# Minibinder variants against antibiotic biosynthesis monooxygenase

The target is antibiotic biosynthesis monooxygenase.

Target sequence: MIARLWHGRTPTEKADDYLAFLQQRALPDYRSTPGNIAAYILRRAEGEVTHFTTLTYWHSLESIEAFAGSDISQAKYYPEDADFLLEYEATVQHSELYS

Starting binder: SSSPLYDEMIRLLEEQIRENANDDDAVILLKSVLKSAEEAKRTGSRRAIEKLARKVRFLAIMVVRENAPPDLQRAARRIEEIMDEIVRRANQ

All structures and binding outcomes here are computed, not measured.

1. Within the binder, the L29F, S32A and R65V replacements greatly decrease predicted affinity, and no reliable pose emerges. In the starting design, helix 2 residue L29 grazes target P79 and A82, while S32 hydrogen-bonds to target D83. On helix 3, R65 rests against target Q74 and hydrogen-bonds to the A75 backbone. Alanine and valine cannot form these side-chain bonds, and phenylalanine may be too bulky.

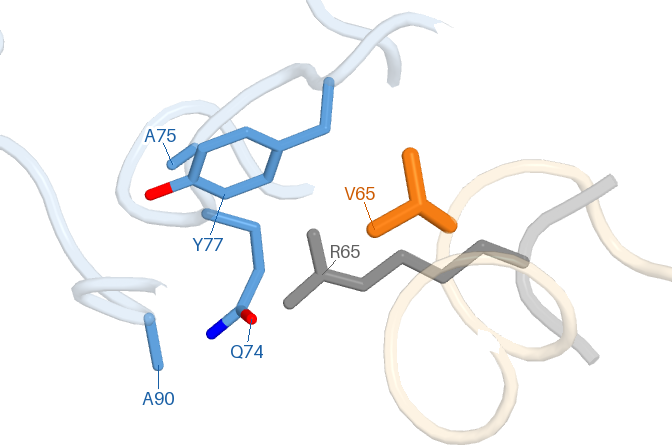
R65V near target Q74, A75 and Y77, with the old side chain gray, the new one orange and target residues blue. The close-ups each come from a single predicted structure, whose polar contacts are dashed; a bond that most other predictions lack is treated as absent in the text.

2. Predicted affinity for the R47A, I61M, Q-for-R65 (R65Q) variant goes up, making it the baseline. On helix 3, M61 reaches target Y77, where isoleucine had no steady contact, and binder M62 adds contact with target Y78. Q65 only brushes target A75, and position 47 stays off the interface. Flexible methionine against an aromatic ring may explain the gain, but no replacement is tested alone.

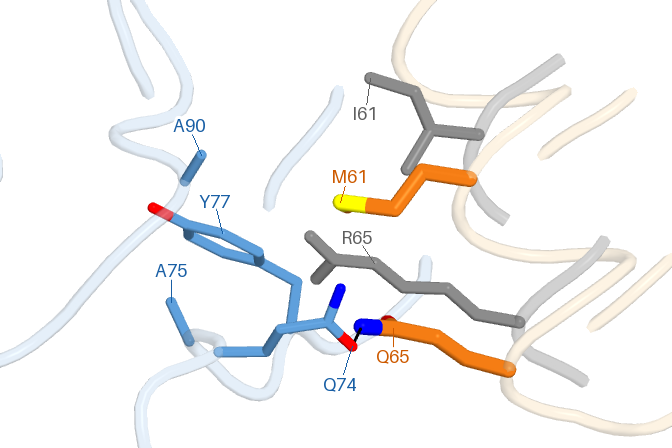
R65Q and I61M near target Q74, A75, Y77 and A90.

3. D25N, K55R and Q65L appear to compromise predicted binding severely, leaving the pose uncertain. In the baseline, D25 on helix 2 forms a salt bridge with target R25, and K55 on helix 3 forms one with target D83. Asparagine gives up the charge needed for the first, though all three replacements may contribute.

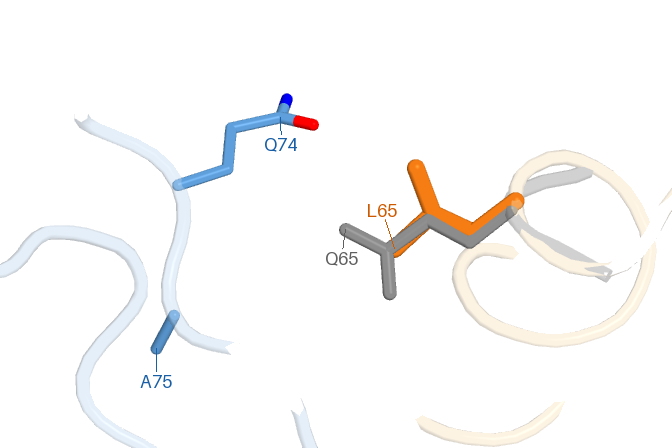
Q65L near target Q74 and A75, with the variant laid onto the earlier design's pose.

4. The binder is changed by I28N and F58L, and a large predicted impairment follows. I28 on helix 2 lies against target P79 and E80, whereas polar asparagine makes no steady contact. L58 on helix 3 keeps phenylalanine's contacts with target Y77, A82 and Y88 and adds D81, but offers less surface. Both replacements plausibly weaken nonpolar packing.

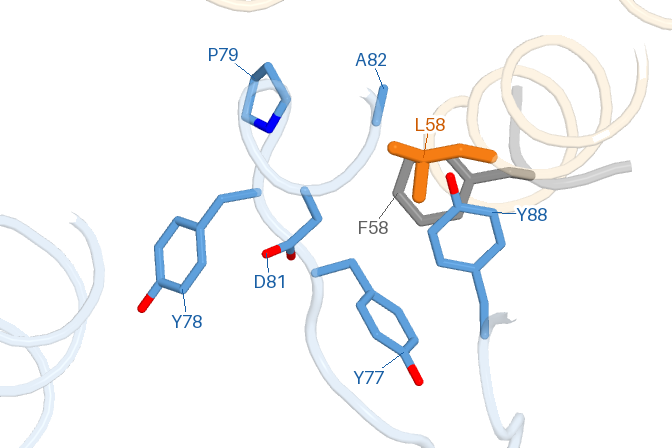
F58L among target Y77, D81, A82 and Y88.

5. With K55R, this binder is predicted to grip the target worse. Arginine keeps the salt bridge to target D83, also presses against that residue, and adds a hydrogen bond to the target A82 backbone. These contacts do not explain the decline, but positive charge alone seems insufficient here.

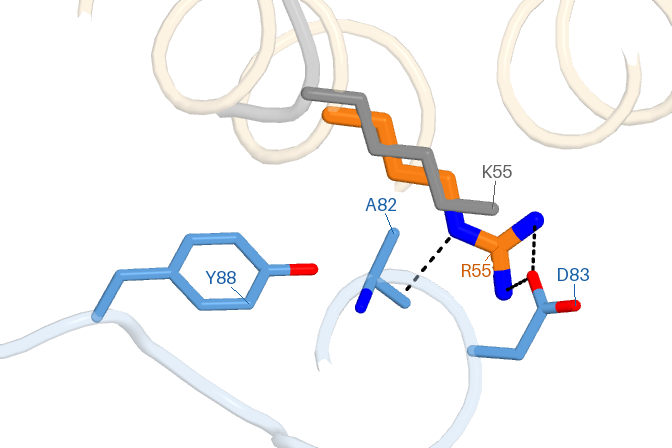
K55R beside target A82 and D83.

6. The K55L and M62V replacements sharply decrease modelled affinity, and the binder has no dependable placement. Leucine cannot keep the salt bridge to target D83. Short, branched valine probably cannot span target Y77, Y78 and P79 as M62 does from helix 3.

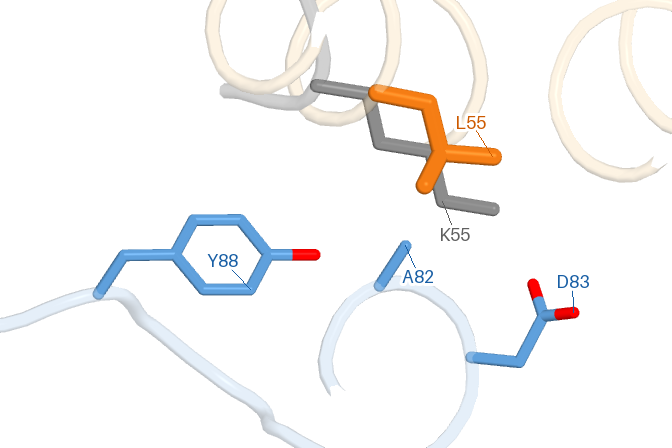
K55L near target A82, D83 and Y88.

7. Predicted affinity for the I28H, R54K, F58M variant goes far down. H28 touches target E80 but loses P79. On helix 3, R54 hydrogen-bonds to the target L86 backbone; K54 bonds to L85 and Y88 instead, while touching L86. M58 retains phenylalanine's partners and adds target D81. Losing the proline contact or the aromatic ring may outweigh these additions.

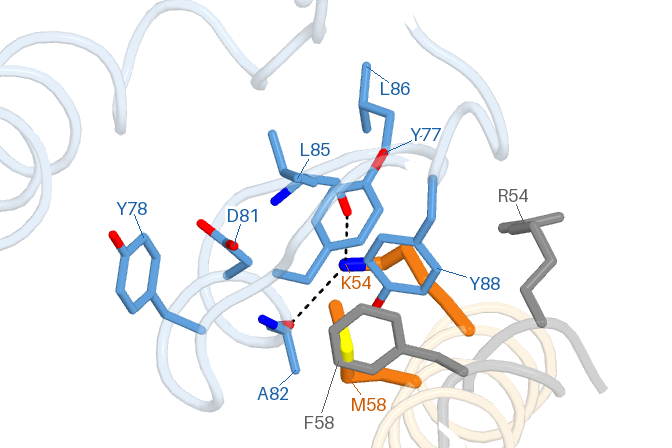
F58M and R54K near target Y77, A82, L85, L86 and Y88.

8. F58Y and Q65M appear very damaging to computed binding, and no convincing pose forms. Tyrosine adds a hydroxyl where F58 nestles among target Y77, A82 and Y88, and burying it could be costly. Methionine also removes the polar amide near target A75, so the cause remains open.

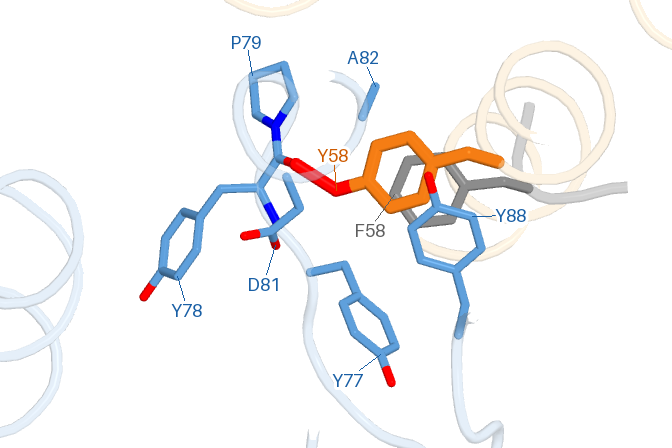
F58Y among target Y77, A82 and Y88.

9. The binder is changed by L29M, R54I and F58L. What follows is a steep predicted loss, with no trustworthy pose. Isoleucine cannot supply arginine's hydrogen bond to the target L86 backbone, and leucine again removes the ring at binder position 58. The effect of methionine near target P79 cannot be separated from these.

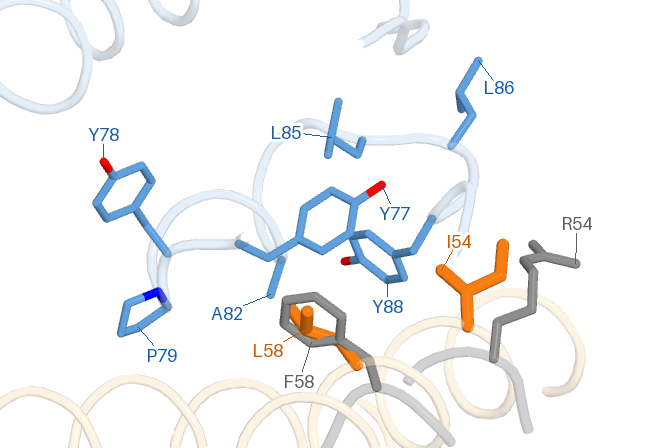
F58L and R54I near target Y77, A82, L86 and Y88.

10. With R57P, A60G and Q65R, the predicted grip is much worse. Neither R57 nor A60 has a steady target contact in the baseline. P57 now touches target Y88, and R65 hydrogen-bonds to the target A68 and A75 backbones, but binder M62 loses target Y77 and Y78. Proline and glycine both tend to destabilize helices and may unsettle helix 3.

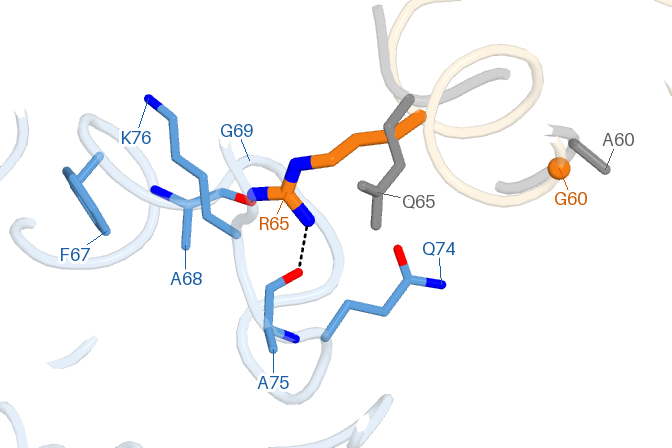
Q65R and A60G, with target A68, A75 and K76.

11. The K55I and M62E replacements strongly decrease expected affinity and leave the pose unresolved. Isoleucine removes the charge that pairs with target D83. Glutamate puts a charge where methionine covers target Y77, Y78 and P79, a largely nonpolar patch that probably suits it poorly.

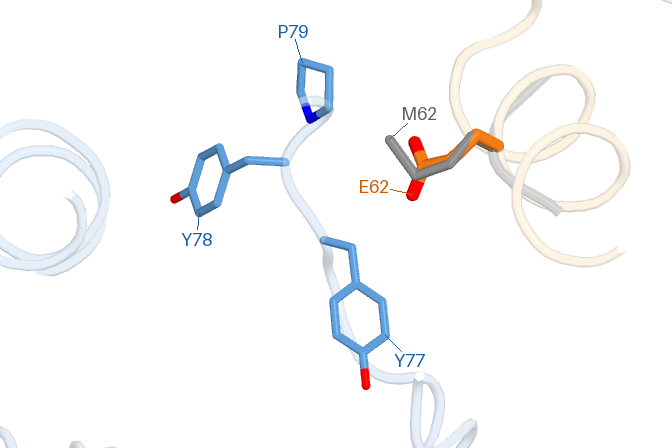
M62E near target Y77, Y78 and P79, with the variant laid onto the earlier design's pose.

12. Predicted affinity for the L29V variant goes up, and it becomes the baseline. Leucine only skims target P79 and A82, whereas valine settles against P79. Binder F58 also gains contact with target D81, and binder Q65 with target K76. The smaller side chain may let both helices sit more snugly.

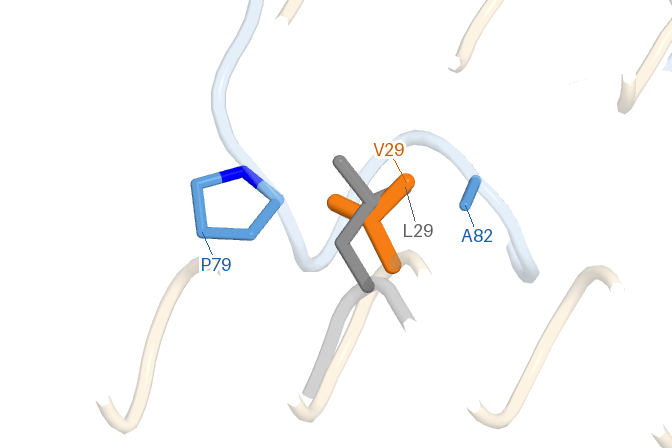
L29V beside target P79 and A82.

13. D25Y appears to compromise predicted binding heavily. Tyrosine still touches target P79 and hydrogen-bonds to the target Y77 backbone, but cannot form aspartate's salt bridge with target R25. The hydrogen bonds from binder S32 to target D83 and from binder R54 to target L86 also vanish. The bulky ring may shift the binder's whole seating.

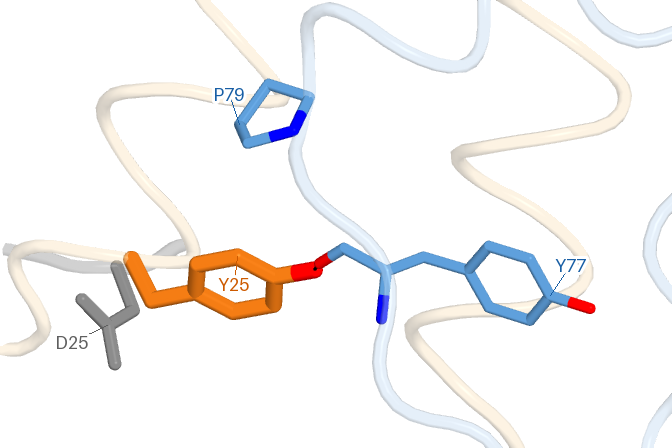
D25Y near target Y77 and P79, with the old binder laid onto the new pose.

14. The binder is changed by R54Q, K55V and F58M. The predicted result is severe impairment, without a credible pose. Helix 3 loses positive charges beside target E87 and D83, along with the ring among target Y77, A82 and Y88. Any of these losses could matter.

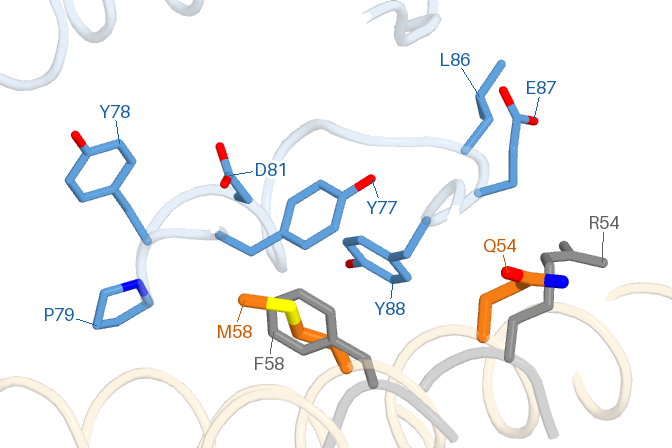
F58M and R54Q near target Y77, D81, L86, E87 and Y88.

15. With S32L, this binder is expected to grip far worse. Leucine touches target D83 but cannot hydrogen-bond to it as serine does, and binder R54 loses contact with target E87 and Y88. A bulky nonpolar group seems a poor neighbor for this carboxylate.

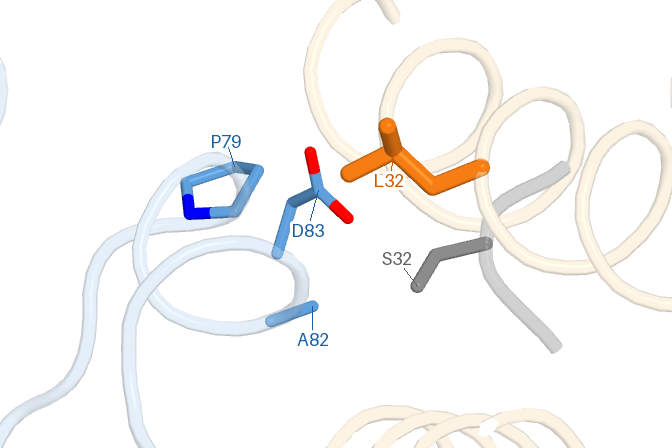
S32L near target P79, A82 and D83.

16. The I28F and F58V replacements greatly decrease computed affinity, and the model finds no firm placement. Phenylalanine may crowd target P79 and E80, where isoleucine fits. Valine probably leaves much of the space among target Y77, D81, A82 and Y88 empty.

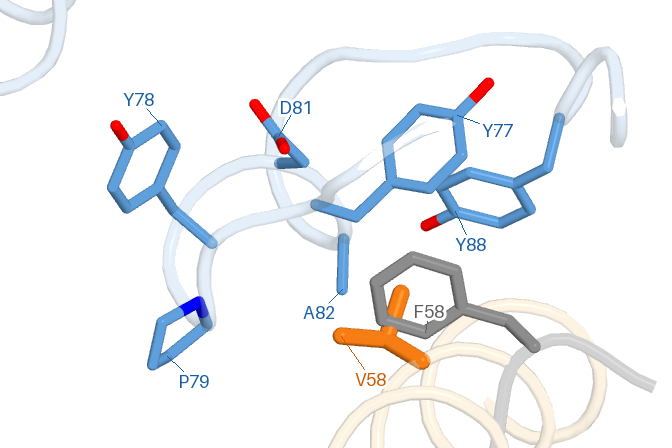
F58V among target Y77, D81, A82 and Y88.

17. Predicted affinity for the S32N, M62L variant drops steeply. N32 keeps the hydrogen bond to target D83 and adds one to the A82 backbone, but binder K55 loses its salt bridge to target D83. L62 touches only target P79, giving up Y77 and Y78. Asparagine may displace the lysine, while branched leucine seems to lack methionine's reach.

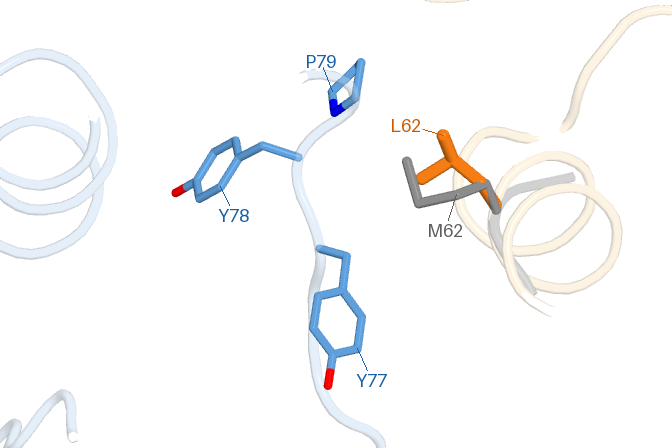
M62L near target Y77, Y78 and P79.

18. M9I and R54K appear to boost predicted binding, and this variant becomes the baseline. Position 9, on helix 1, has no steady target contact before or after. K54 still lies against target E87 and Y88 but lacks arginine's hydrogen bond to the L86 backbone. The contacts do not explain the gain, and neither replacement is isolated. The result does suggest that the other replacements drive the loss in variant 7.

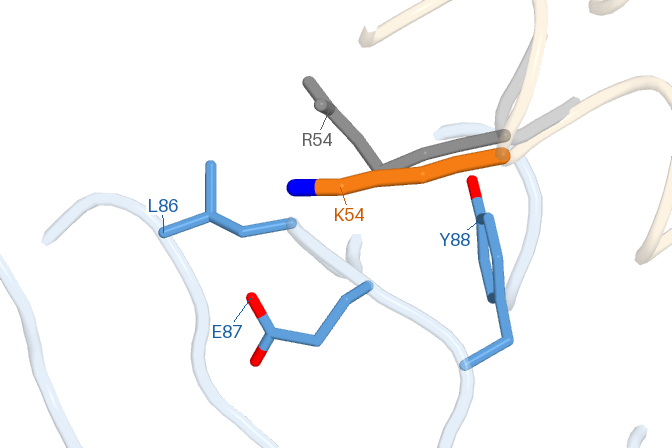
R54K near target L86, E87 and Y88.

The best design is variant 18, which carries M9I, L29V, R47A, R54K, I61M and R65Q. Its interface is modelled with confidence, and it is predicted to bind far better than the starting design.

Final binder: SSSPLYDEIIRLLEEQIRENANDDDAVIVLKSVLKSAEEAKRTGSRAAIEKLAKKVRFLAMMVVQENAPPDLQRAARRIEEIMDEIVRRANQ

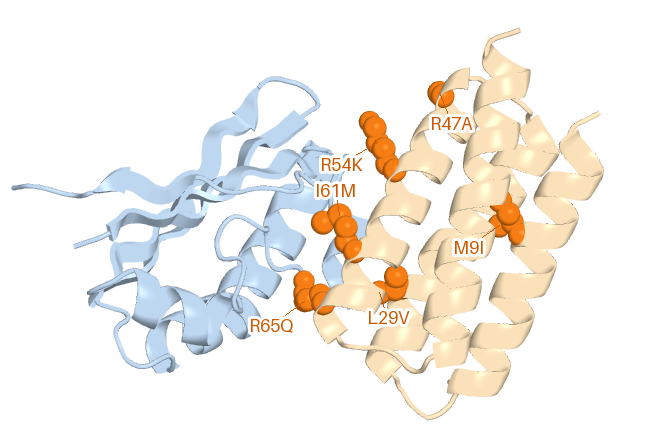
The final complex, with the target pale blue, the binder pale orange and side chains that differ from the start as orange spheres.

The predictions favor a binder that lays helices 2 and 3 over the target stretch from K76 to A90. On helix 3, they favor phenylalanine at 58, among target Y77, D81, A82 and Y88, and flexible methionines at 61 and 62, the first against target Y77 and A90 and the second across Y77, Y78 and P79. On helix 2, they favor compact nonpolar I28 and V29 against target P79.

Around this core, the predictions favor small, polar S32 and positively charged K55 as partners for target D83. Lysine is compatible at binder position 54, beside target E87 and Y88, as is glutamine at 65, which ends up bonded to the target Y77 backbone. Aspartate is preferred to tyrosine at binder position 25, although the final model shows it against target P79 and near like-charged E80, without the earlier salt bridge.

Single replacements argue against tyrosine at binder position 25, leucine at 32 and arginine at 55. Combined replacements argue, less directly, against replacing I28, F58 or M62, removing the charge at 55, or putting proline or glycine into helix 3. Extra contacts alone do not ensure better predicted binding.